A minibinder for an Aeropyrum methyltransferase

An arginine stands on a helix of this Aeropyrum methyltransferase, beside a strand whose backbone is open to pairing. Our binder, a minibinder of 63 residues, is modelled against that site. Every structure and binding outcome here is computed, and none is measured.

The target sequence is MSDRSLEGKGAVIREKYEATCSGYDELYRAEQYEKFFVALKRVRPQGRVLDAGCGTGLLLEYMASYGSLDAVDLFTCLDYSPCMLSIARFRIGVLCGNGSCIALEGNVEKLPFGSGVFDTVYSFTVLDLVDDLWRAVKELIRVSRGPVVVSMLKRLPYKDELLAAGAQILGVTSKDVIMRIDVLRGRVD

The starting binder is MKYKITKIEKKGKKIFVDLKSIDGESTAQVVMTSLKALAKFMEKQGISLTEDELQLIAEGKLP

Predicted structure:
Amino acid sequence: MSDRSLEGKGAVIREKYEATCSGYDELYRAEQYEKFFVALKRVRPQGRVLDAGCGTGLLLEYMASYGSLDAVDLFTCLDYSPCMLSIARFRIGVLCGNGSCIALEGNVEKLPFGSGVFDTVYSFTVLDLVDDLWRAVKELIRVSRGPVVVSMLKRLPYKDELLAAGAQILGVTSKDVIMRIDVLRGRVD
Amino acid sequence: MKYKITKIEKKGKKIFVDLKSIDGESTAQVVMTSLKALAKFMEKQGISLTEDELQLIAEGKLP
């Protein structure tokens, strides 16, 4: 049997957490790019863009690499993890063009932004991790005046609540369902 | 949400502005080319600087 103890792994967990954070791109870039391809093919980023749960900022990297930044006036990256954000801030510092960019520490269940301020909102594989799914969904919709695109894991049941409520499937990847959820505006109030 | 400025750093033509929310729960960094535009940039997202920071920007007293 494994002799692992959560208490005995405190310092080791912190070290793995930081190592995982620094190795995240190598492990997950291809998987994340698959989601971005499906999502951005269906909903092009334009205007004021929010990446809610941006991690290390791979969406910005994708957009810069594939010419999707030209219609973006302002890019906002929000994540709960300070470790992820330290990498995202570096990436923004390199890749933010003539527009303005911001990286914020925050919680998608209580976004610090005003209502209707973003033209395009993305949230990739975040909603499976939140404490209250509908609080997070309502916040993503609240801050948007345009499309809200999310991905959720196929293997977990949480996407089923959104699908039952009428979320529009945009596509699938190997592990995720990509959905447009701004269609729920006014129906989940 | 209101934020206060904790650090300003200029690197070439880019300005990096570190921020902390007044409730202490959120940190942020803005990357831009002009500090004078900071207040308007934040307003577009429904967040703001404190009145003290706005006064300092208006008076030209930030780096």
């Amino acid at each position: 049997m494994s002799d692992r103890s959560l208490e005995g792994k405190g310092a080791v967990i912190r070290e793995k957490y930081e190592a995982t954070c620094s190795g995240y791109d190598e492990l997950y870039r291809a998987e994340q790019y698959e989601k971005f391809f499906v999502a951005l093919k269906r909903v092009r980023p334009q205007g004021r863009v929010l990446d809610a749960g941006c991690g290390t900022g791979l969406l910005l990297e994708y957009m810069a690499s594939y010419g999707s930044l030209d219609a973006v006036d302002l890019f906002t990256c929000l994540d709960y993890s300070p470790c992820m954000l330290s990498i995202a801030r570096f990436r923004i510092g390199v890749l933010c063009g003539n527009g303005s960019c911001i990286a914020l520490e925050g919680n998608v269940e209580k976004l610090p932004f005003g209502s209707g301020v973003f033209d395009t909102v993305y949230s990739f594989t975040v909603l499976d991790l939140v404490d209250d799914l509908w609080r997070a969904v309502k916040e993503l919709i609240r801050v948007s005046r345009g499309p809200v695109v999310v991905s959720m894991l196929k293997r977990l049941p949480y996407k089923d609540e959104l699908l039952a409520a009428g979320a529009q499937i945009l596509g699938v990847t190997s592990k995720d369902v990509i959905m447009r959820i701004d269609v729920l505006r006014g129906r989940v109030d | 949400m209101k934020y206060k400025i904790t650090k300003i750093e200029k690197k070439g033509k880019k300005i990096f502005v570190d921020l902390k929310s007044i409730d202490g729960e959120s940190t942020a960094q803005v990357v831009m080319t002009s500090l004078k535009a900071l207040a308007k940039f934040m307003e577009k997202q429904g967040i703001s600087l404190t009145e003290d920071e706005l006064q300092l920007i208006a008076e030209g007293k930030l780096p």

The binder's third strand runs along the target's strand from Cys101 to Glu105, near that arginine, Arg89. Each variant makes a replacement in the template, the best design so far, and is compared with it. The replaced residue is always the binder's.

Binder Ser26 hydrogen-bonds to the backbone of target Glu105. Would aspartate in place of Ser26 hurt the binder's grip? Yes, predicted binding is far weaker, and no reliable pose emerges. A negative charge so near the glutamate probably repels it.

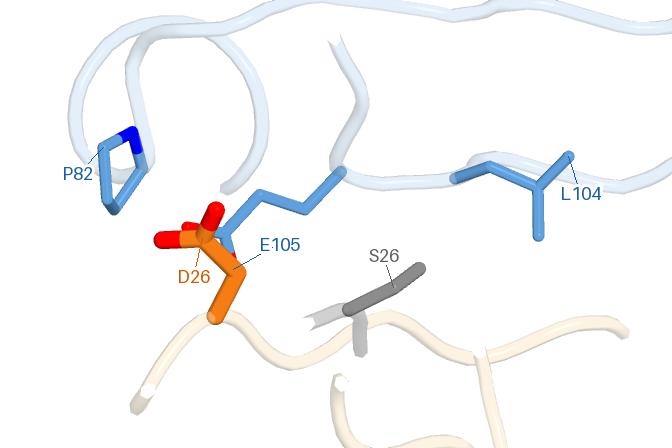
Aspartate in place of Ser26, laid onto the earlier pose near target Leu104 and Glu105, with the old side chain gray, the new one orange and target residues blue. These views use one predicted model apiece and draw its polar contacts as dashes; only those that persist from model to model count as bonds in the text.

Ile22 lies in a binder loop, with no lasting target contact. Does aspartate in place of Ile22 do anything to binding at all? Yes, it is predicted to weaken it greatly, leaving no trustworthy pose. The contacts cannot explain this; perhaps the isoleucine supports the binder's own fold.

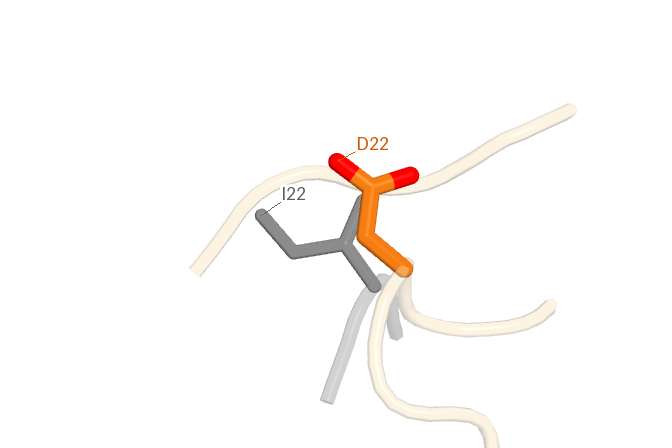
Aspartate in place of Ile22, with no target residue near enough to draw.

Ala28, in the pairing strand, rests against the target's Ile102 and Leu104. Would tryptophan in place of Ala28 disrupt binding? Yes, severely in the prediction, and the complex has no dependable arrangement. The large ring may not fit where the strands meet.

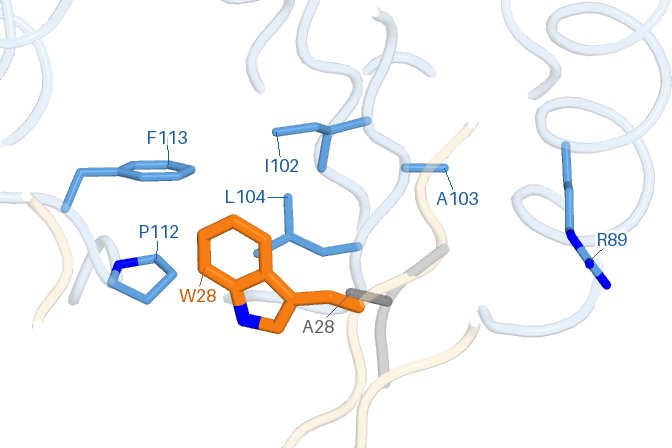
Tryptophan in place of Ala28, with target Ile102, Leu104, Pro112 and Phe113.

Its neighbour Thr27 pairs backbones with target Glu105 and makes further hydrogen bonds to that residue and Arg89. Would lysine in place of Thr27 be expected to raise or lower binding? Lower it, and by a lot, with no convincing pose. Lysine favors strands less than threonine does, and its charge may clash with Arg89.

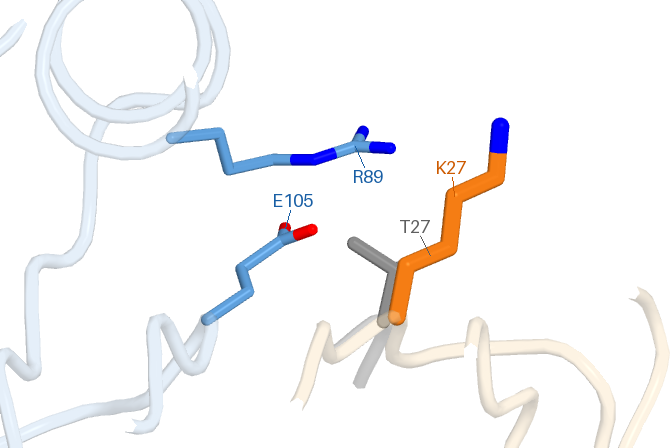
Lysine in place of Thr27, with target Arg89 and Glu105.

Lys44, on the binder's helix, lies against target Arg48 and Leu74, its backbone hydrogen-bonding to the arginine. What impact does leucine in place of Lys44 have? Predicted strength is essentially unaffected, so the template stays. The leucine only grazes target Arg48 and Val117, and some nearby contacts lapse. Relief from neighbouring positive charges may offset those losses.

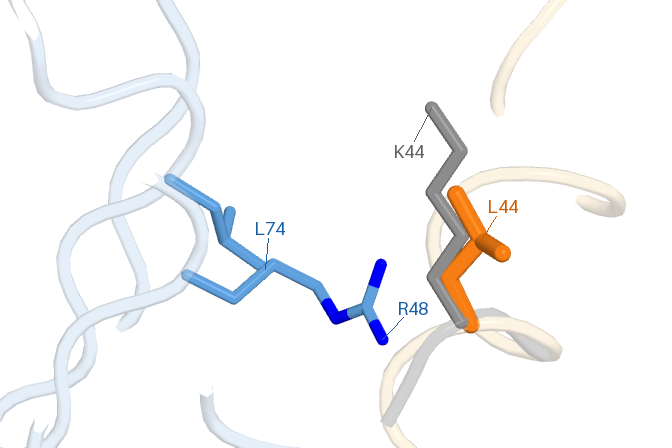
Leucine in place of Lys44, with target Arg48 and Leu74.

Return to Ala28, against target Ile102 and Leu104. Does serine in place of Ala28 enhance binding? No, modelled binding falls sharply, and no pose is credible. Serine is small, so bulk cannot be the whole story here. Its hydroxyl probably suits these oily neighbours poorly.

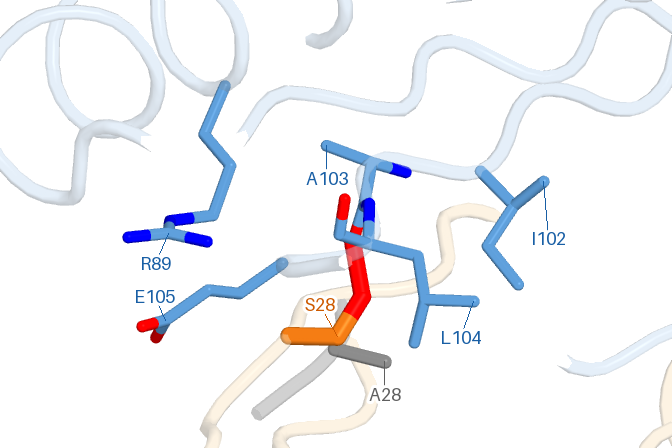
Serine in place of Ala28, with target Ile102, Ala103 and Leu104.

Would tyrosine in place of Ala28, facing the same hydrophobic pair, hurt the grip? Yes, the predicted loss is large, again without a reliable pose. Together these variants suggest that the position wants something both small and nonpolar.

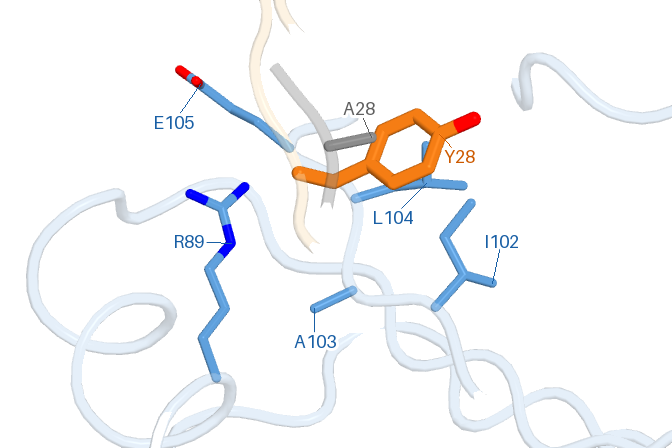
Tyrosine in place of Ala28, laid onto the earlier pose near target Ile102, Ala103 and Leu104.

Ile47, in the binder's fourth strand, leans on Pro112 and Phe113 in a target loop. Does leucine in place of Ile47 do anything at all? Yes, it strengthens predicted binding greatly, and this variant becomes the template. Leucine keeps the same partners, and the binder's Met1 now reaches Pro112 too. Moving the branch farther from the backbone probably gives a better fit with the same oily chemistry.

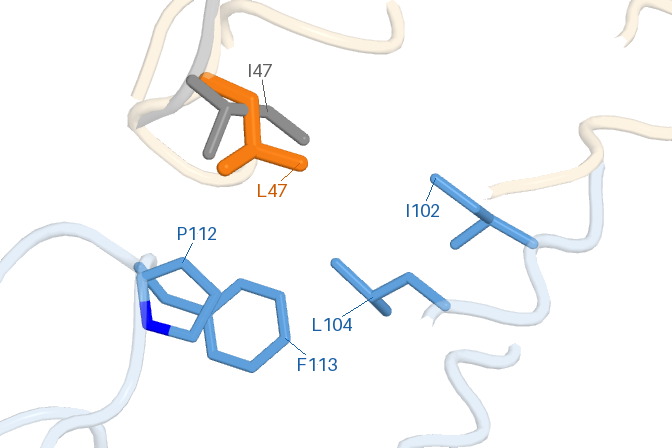
Leucine in place of Ile47, with target Leu104, Pro112 and Phe113.

Gln29, in the pairing strand, lies against target Arg89 and pairs backbones with Ala103. Would tyrosine in place of Gln29 disrupt binding? No, it enhances predicted binding and is carried forward. The tyrosine keeps those contacts and adds target Leu85. Binder Asp18 gains a salt bridge to Arg89, while Thr27 gives up its hydrogen bonds to that arginine and one to Glu105. A flat ring plausibly offers the arginine and leucine a better surface to rest on.

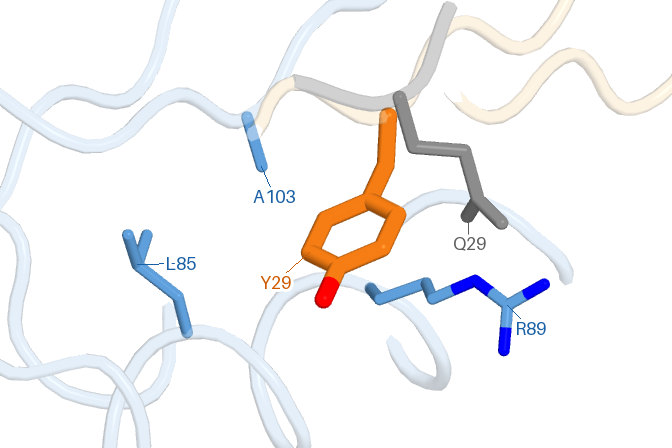
Tyrosine in place of Gln29, with target Leu85, Arg89 and Ala103.

That tyrosine now touches target Leu85, Arg89 and Ala103. Would arginine in place of Tyr29 be expected to raise or lower binding? Lower it, most likely. Backbone pairing and contact with Arg89 survive, and Thr27 recovers hydrogen bonds, but the Leu85 contact and the Asp18 salt bridge disappear. One arginine is probably a poor neighbour for another here.

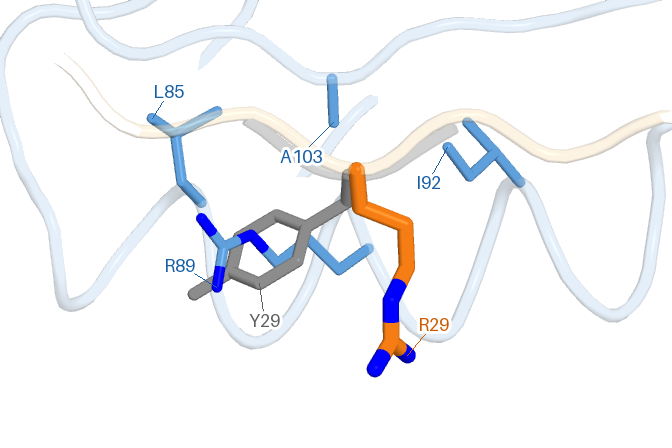
Arginine in place of Tyr29, with target Leu85, Arg89, Ile92 and Ala103.

Ala28 still faces target Ile102 and Leu104. What is the impact of methionine in place of Ala28? Computed binding strength decreases. Methionine touches the same residues, but the binder's Phe41 loses target Cys101 and Ile102. A flexible, oily chain seems to be accommodated only at its neighbours' expense.

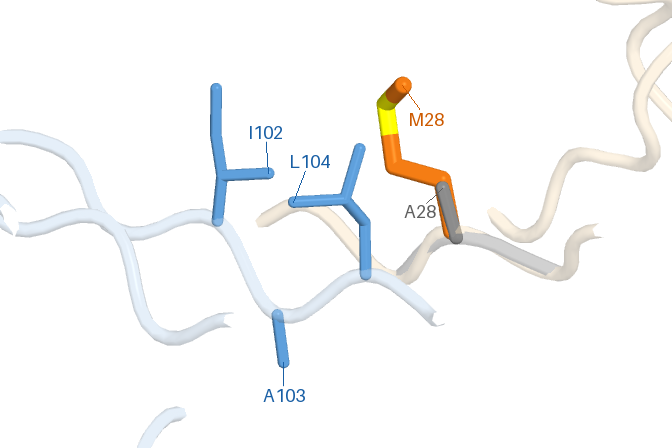
Methionine in place of Ala28, with target Ile102, Ala103 and Leu104.

Phe41, on the binder's helix, covers target Leu74, Ser100, Cys101 and Ile102. Does lysine in place of Phe41 enhance binding? No, it reduces predicted binding. Of those partners the lysine keeps only Ser100. A slim, charged chain presumably cannot cover this largely hydrophobic surface as the ring does.

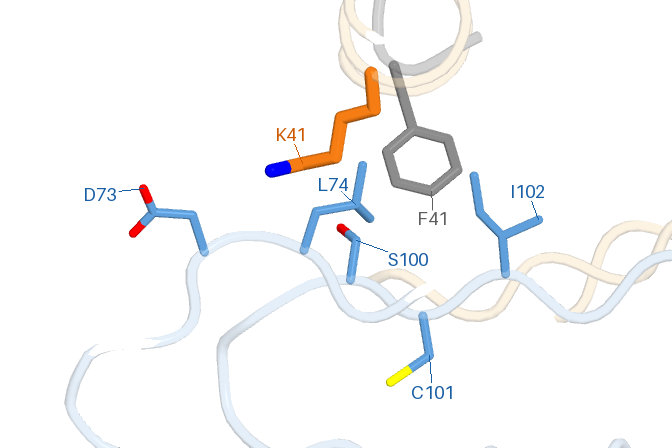
Lysine in place of Phe41, with target Leu74, Ser100, Cys101 and Ile102.

A turn along the helix, Gln45 touches target Leu74 and Phe118, hydrogen-bonds to Thr76 and makes a backbone bond with Gly114. Would leucine in place of Gln45 hurt the grip? No, it is predicted to improve it, and the variant becomes the template. The Thr76 bond goes, but leucine keeps the rest and adds target Phe113 and Val117. Elsewhere, binder Met32 settles against Ser100 and Ile102, while Tyr29 slips off Leu85. Filling a hydrophobic pocket appears to be worth more than the lost hydrogen bond.

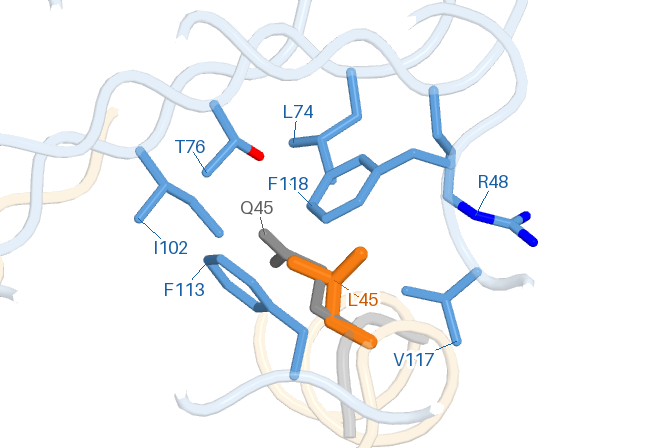
Leucine in place of Gln45, with target Leu74, Thr76, Phe113, Val117 and Phe118.

In this template Ala28 touches only target Leu104. Does leucine in place of Ala28 do anything to binding? Yes, it weakens it in the model. Leucine reaches Ile102 as well, but binder Met1 leaves Pro112. Touching more of the target need not help, and the extra bulk probably shifts the fit.

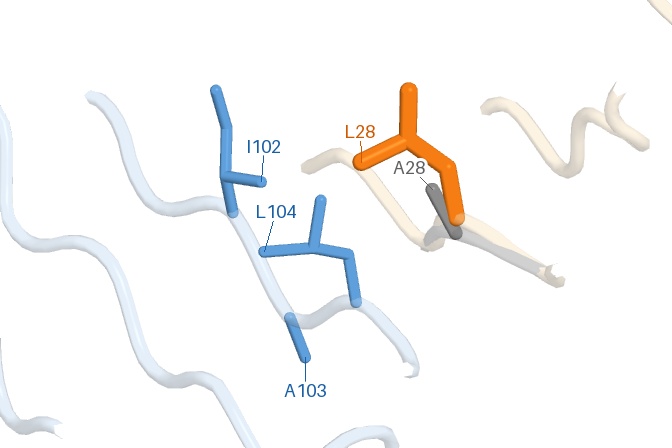
Leucine in place of Ala28, with target Ile102, Ala103 and Leu104.

Leu47 sits against target Pro112 and Phe113. Would lysine in place of Leu47 disrupt binding? Yes, predicted binding is badly disrupted. The lysine finds no stable contact, and the binder's Met1 and Phe41 lose contacts too. This nonpolar patch likely has nothing to offer a charge.

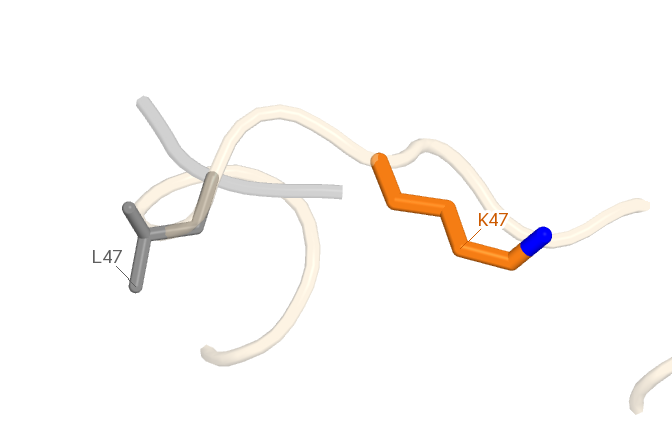
Lysine in place of Leu47, with the old binder laid onto the new pose and no target residue near enough to draw.

Glu25, in a binder loop, just brushes target Glu105. Would serine in place of Glu25 be expected to raise or lower binding? Neither; it would likely leave binding about the same, and the template stands. Serine makes the same glancing contact, apparently too marginal for the charge to matter.

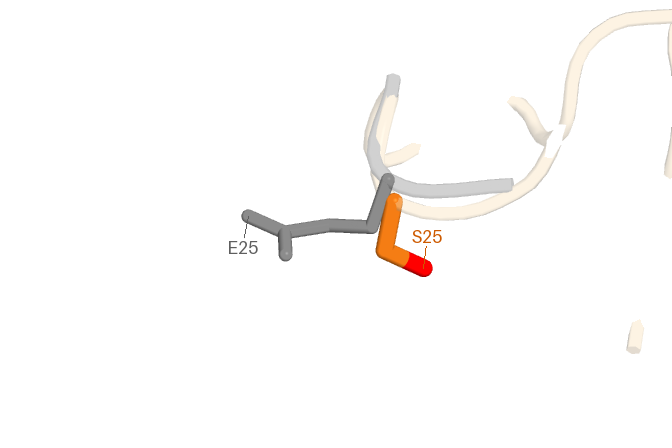
Serine in place of Glu25, with no target residue near enough to draw.

Lys14, in the binder's second strand, now hydrogen-bonds to the backbone of target Gly97. What impact does arginine in place of Lys14 have? Modelled strength hardly changes, and the lysine is kept. Arginine bonds to the backbone of Gly93 as well, but either long, positive side chain seems to serve.

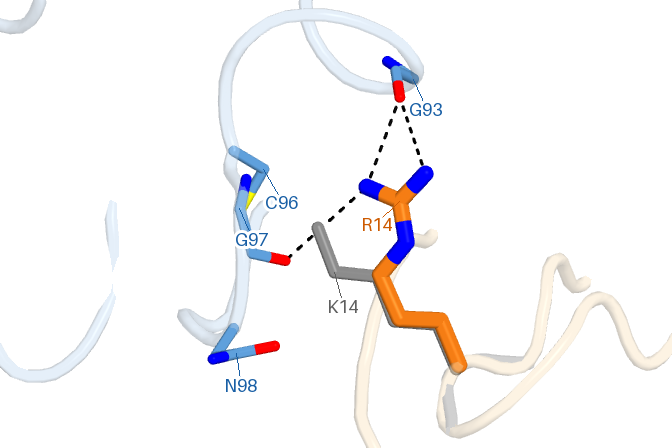
Arginine in place of Lys14, with target Gly93, Cys96, Gly97 and Asn98.

Consider Leu47 again, on target Pro112 and Phe113. Does tyrosine in place of Leu47 enhance binding? No, it greatly reduces predicted binding. Tyrosine keeps both partners and adds Leu104, but binder Met1 loses Pro112 and Lys44 no longer lies against Arg48. Since even isoleucine does much worse than leucine here, exact shape seems to matter alongside hydrophobicity.

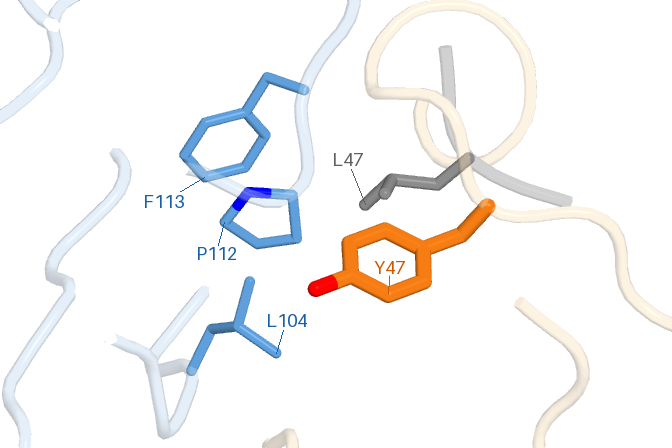
Tyrosine in place of Leu47, with target Leu104, Pro112 and Phe113.

The best design overall carries leucine in place of Ile47, tyrosine in place of Gln29 and leucine in place of Gln45. It is predicted to bind far better than the start, with a confidently modelled interface.

Its sequence is MKYKITKIEKKGKKIFVDLKSIDGESTAYVVMTSLKALAKFMEKLGLSLTEDELQLIAEGKLP

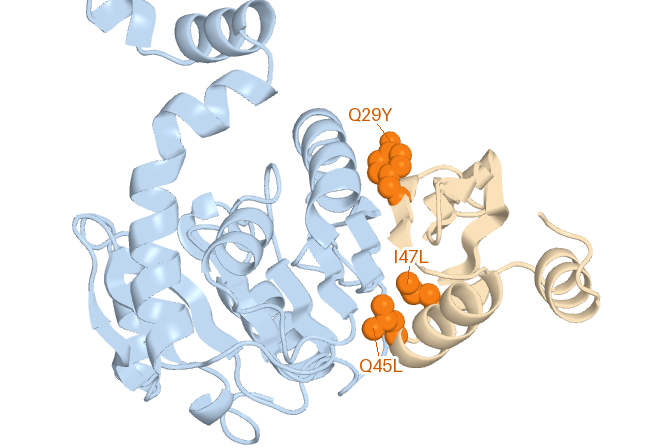
The whole final complex, with the target pale blue, the binder pale orange and the side chains that differ from the start as orange spheres.

What, then, does this target want? The predictions favor a binder strand that pairs through positions 27, 29 and 31 with the target's Glu105, Ala103 and Cys101. Along that strand they favor serine at 26, threonine at 27, alanine at 28, and tyrosine at 29 against target Arg89, which also forms a salt bridge with binder Asp18. Beside the strand they favor hydrophobic side chains of fitting shape: phenylalanine at 41 over target Leu74, leucine at 45 among Leu74, Phe113, Val117 and Phe118, and leucine at 47 on Pro112 and Phe113.

Binder positions 14, 25 and 44 tolerate the replacements tried. The predictions argue against aspartate at 22 or 26, positive charge at 27, 29, 41 or 47, tyrosine at 47, and anything larger or more polar than alanine at 28.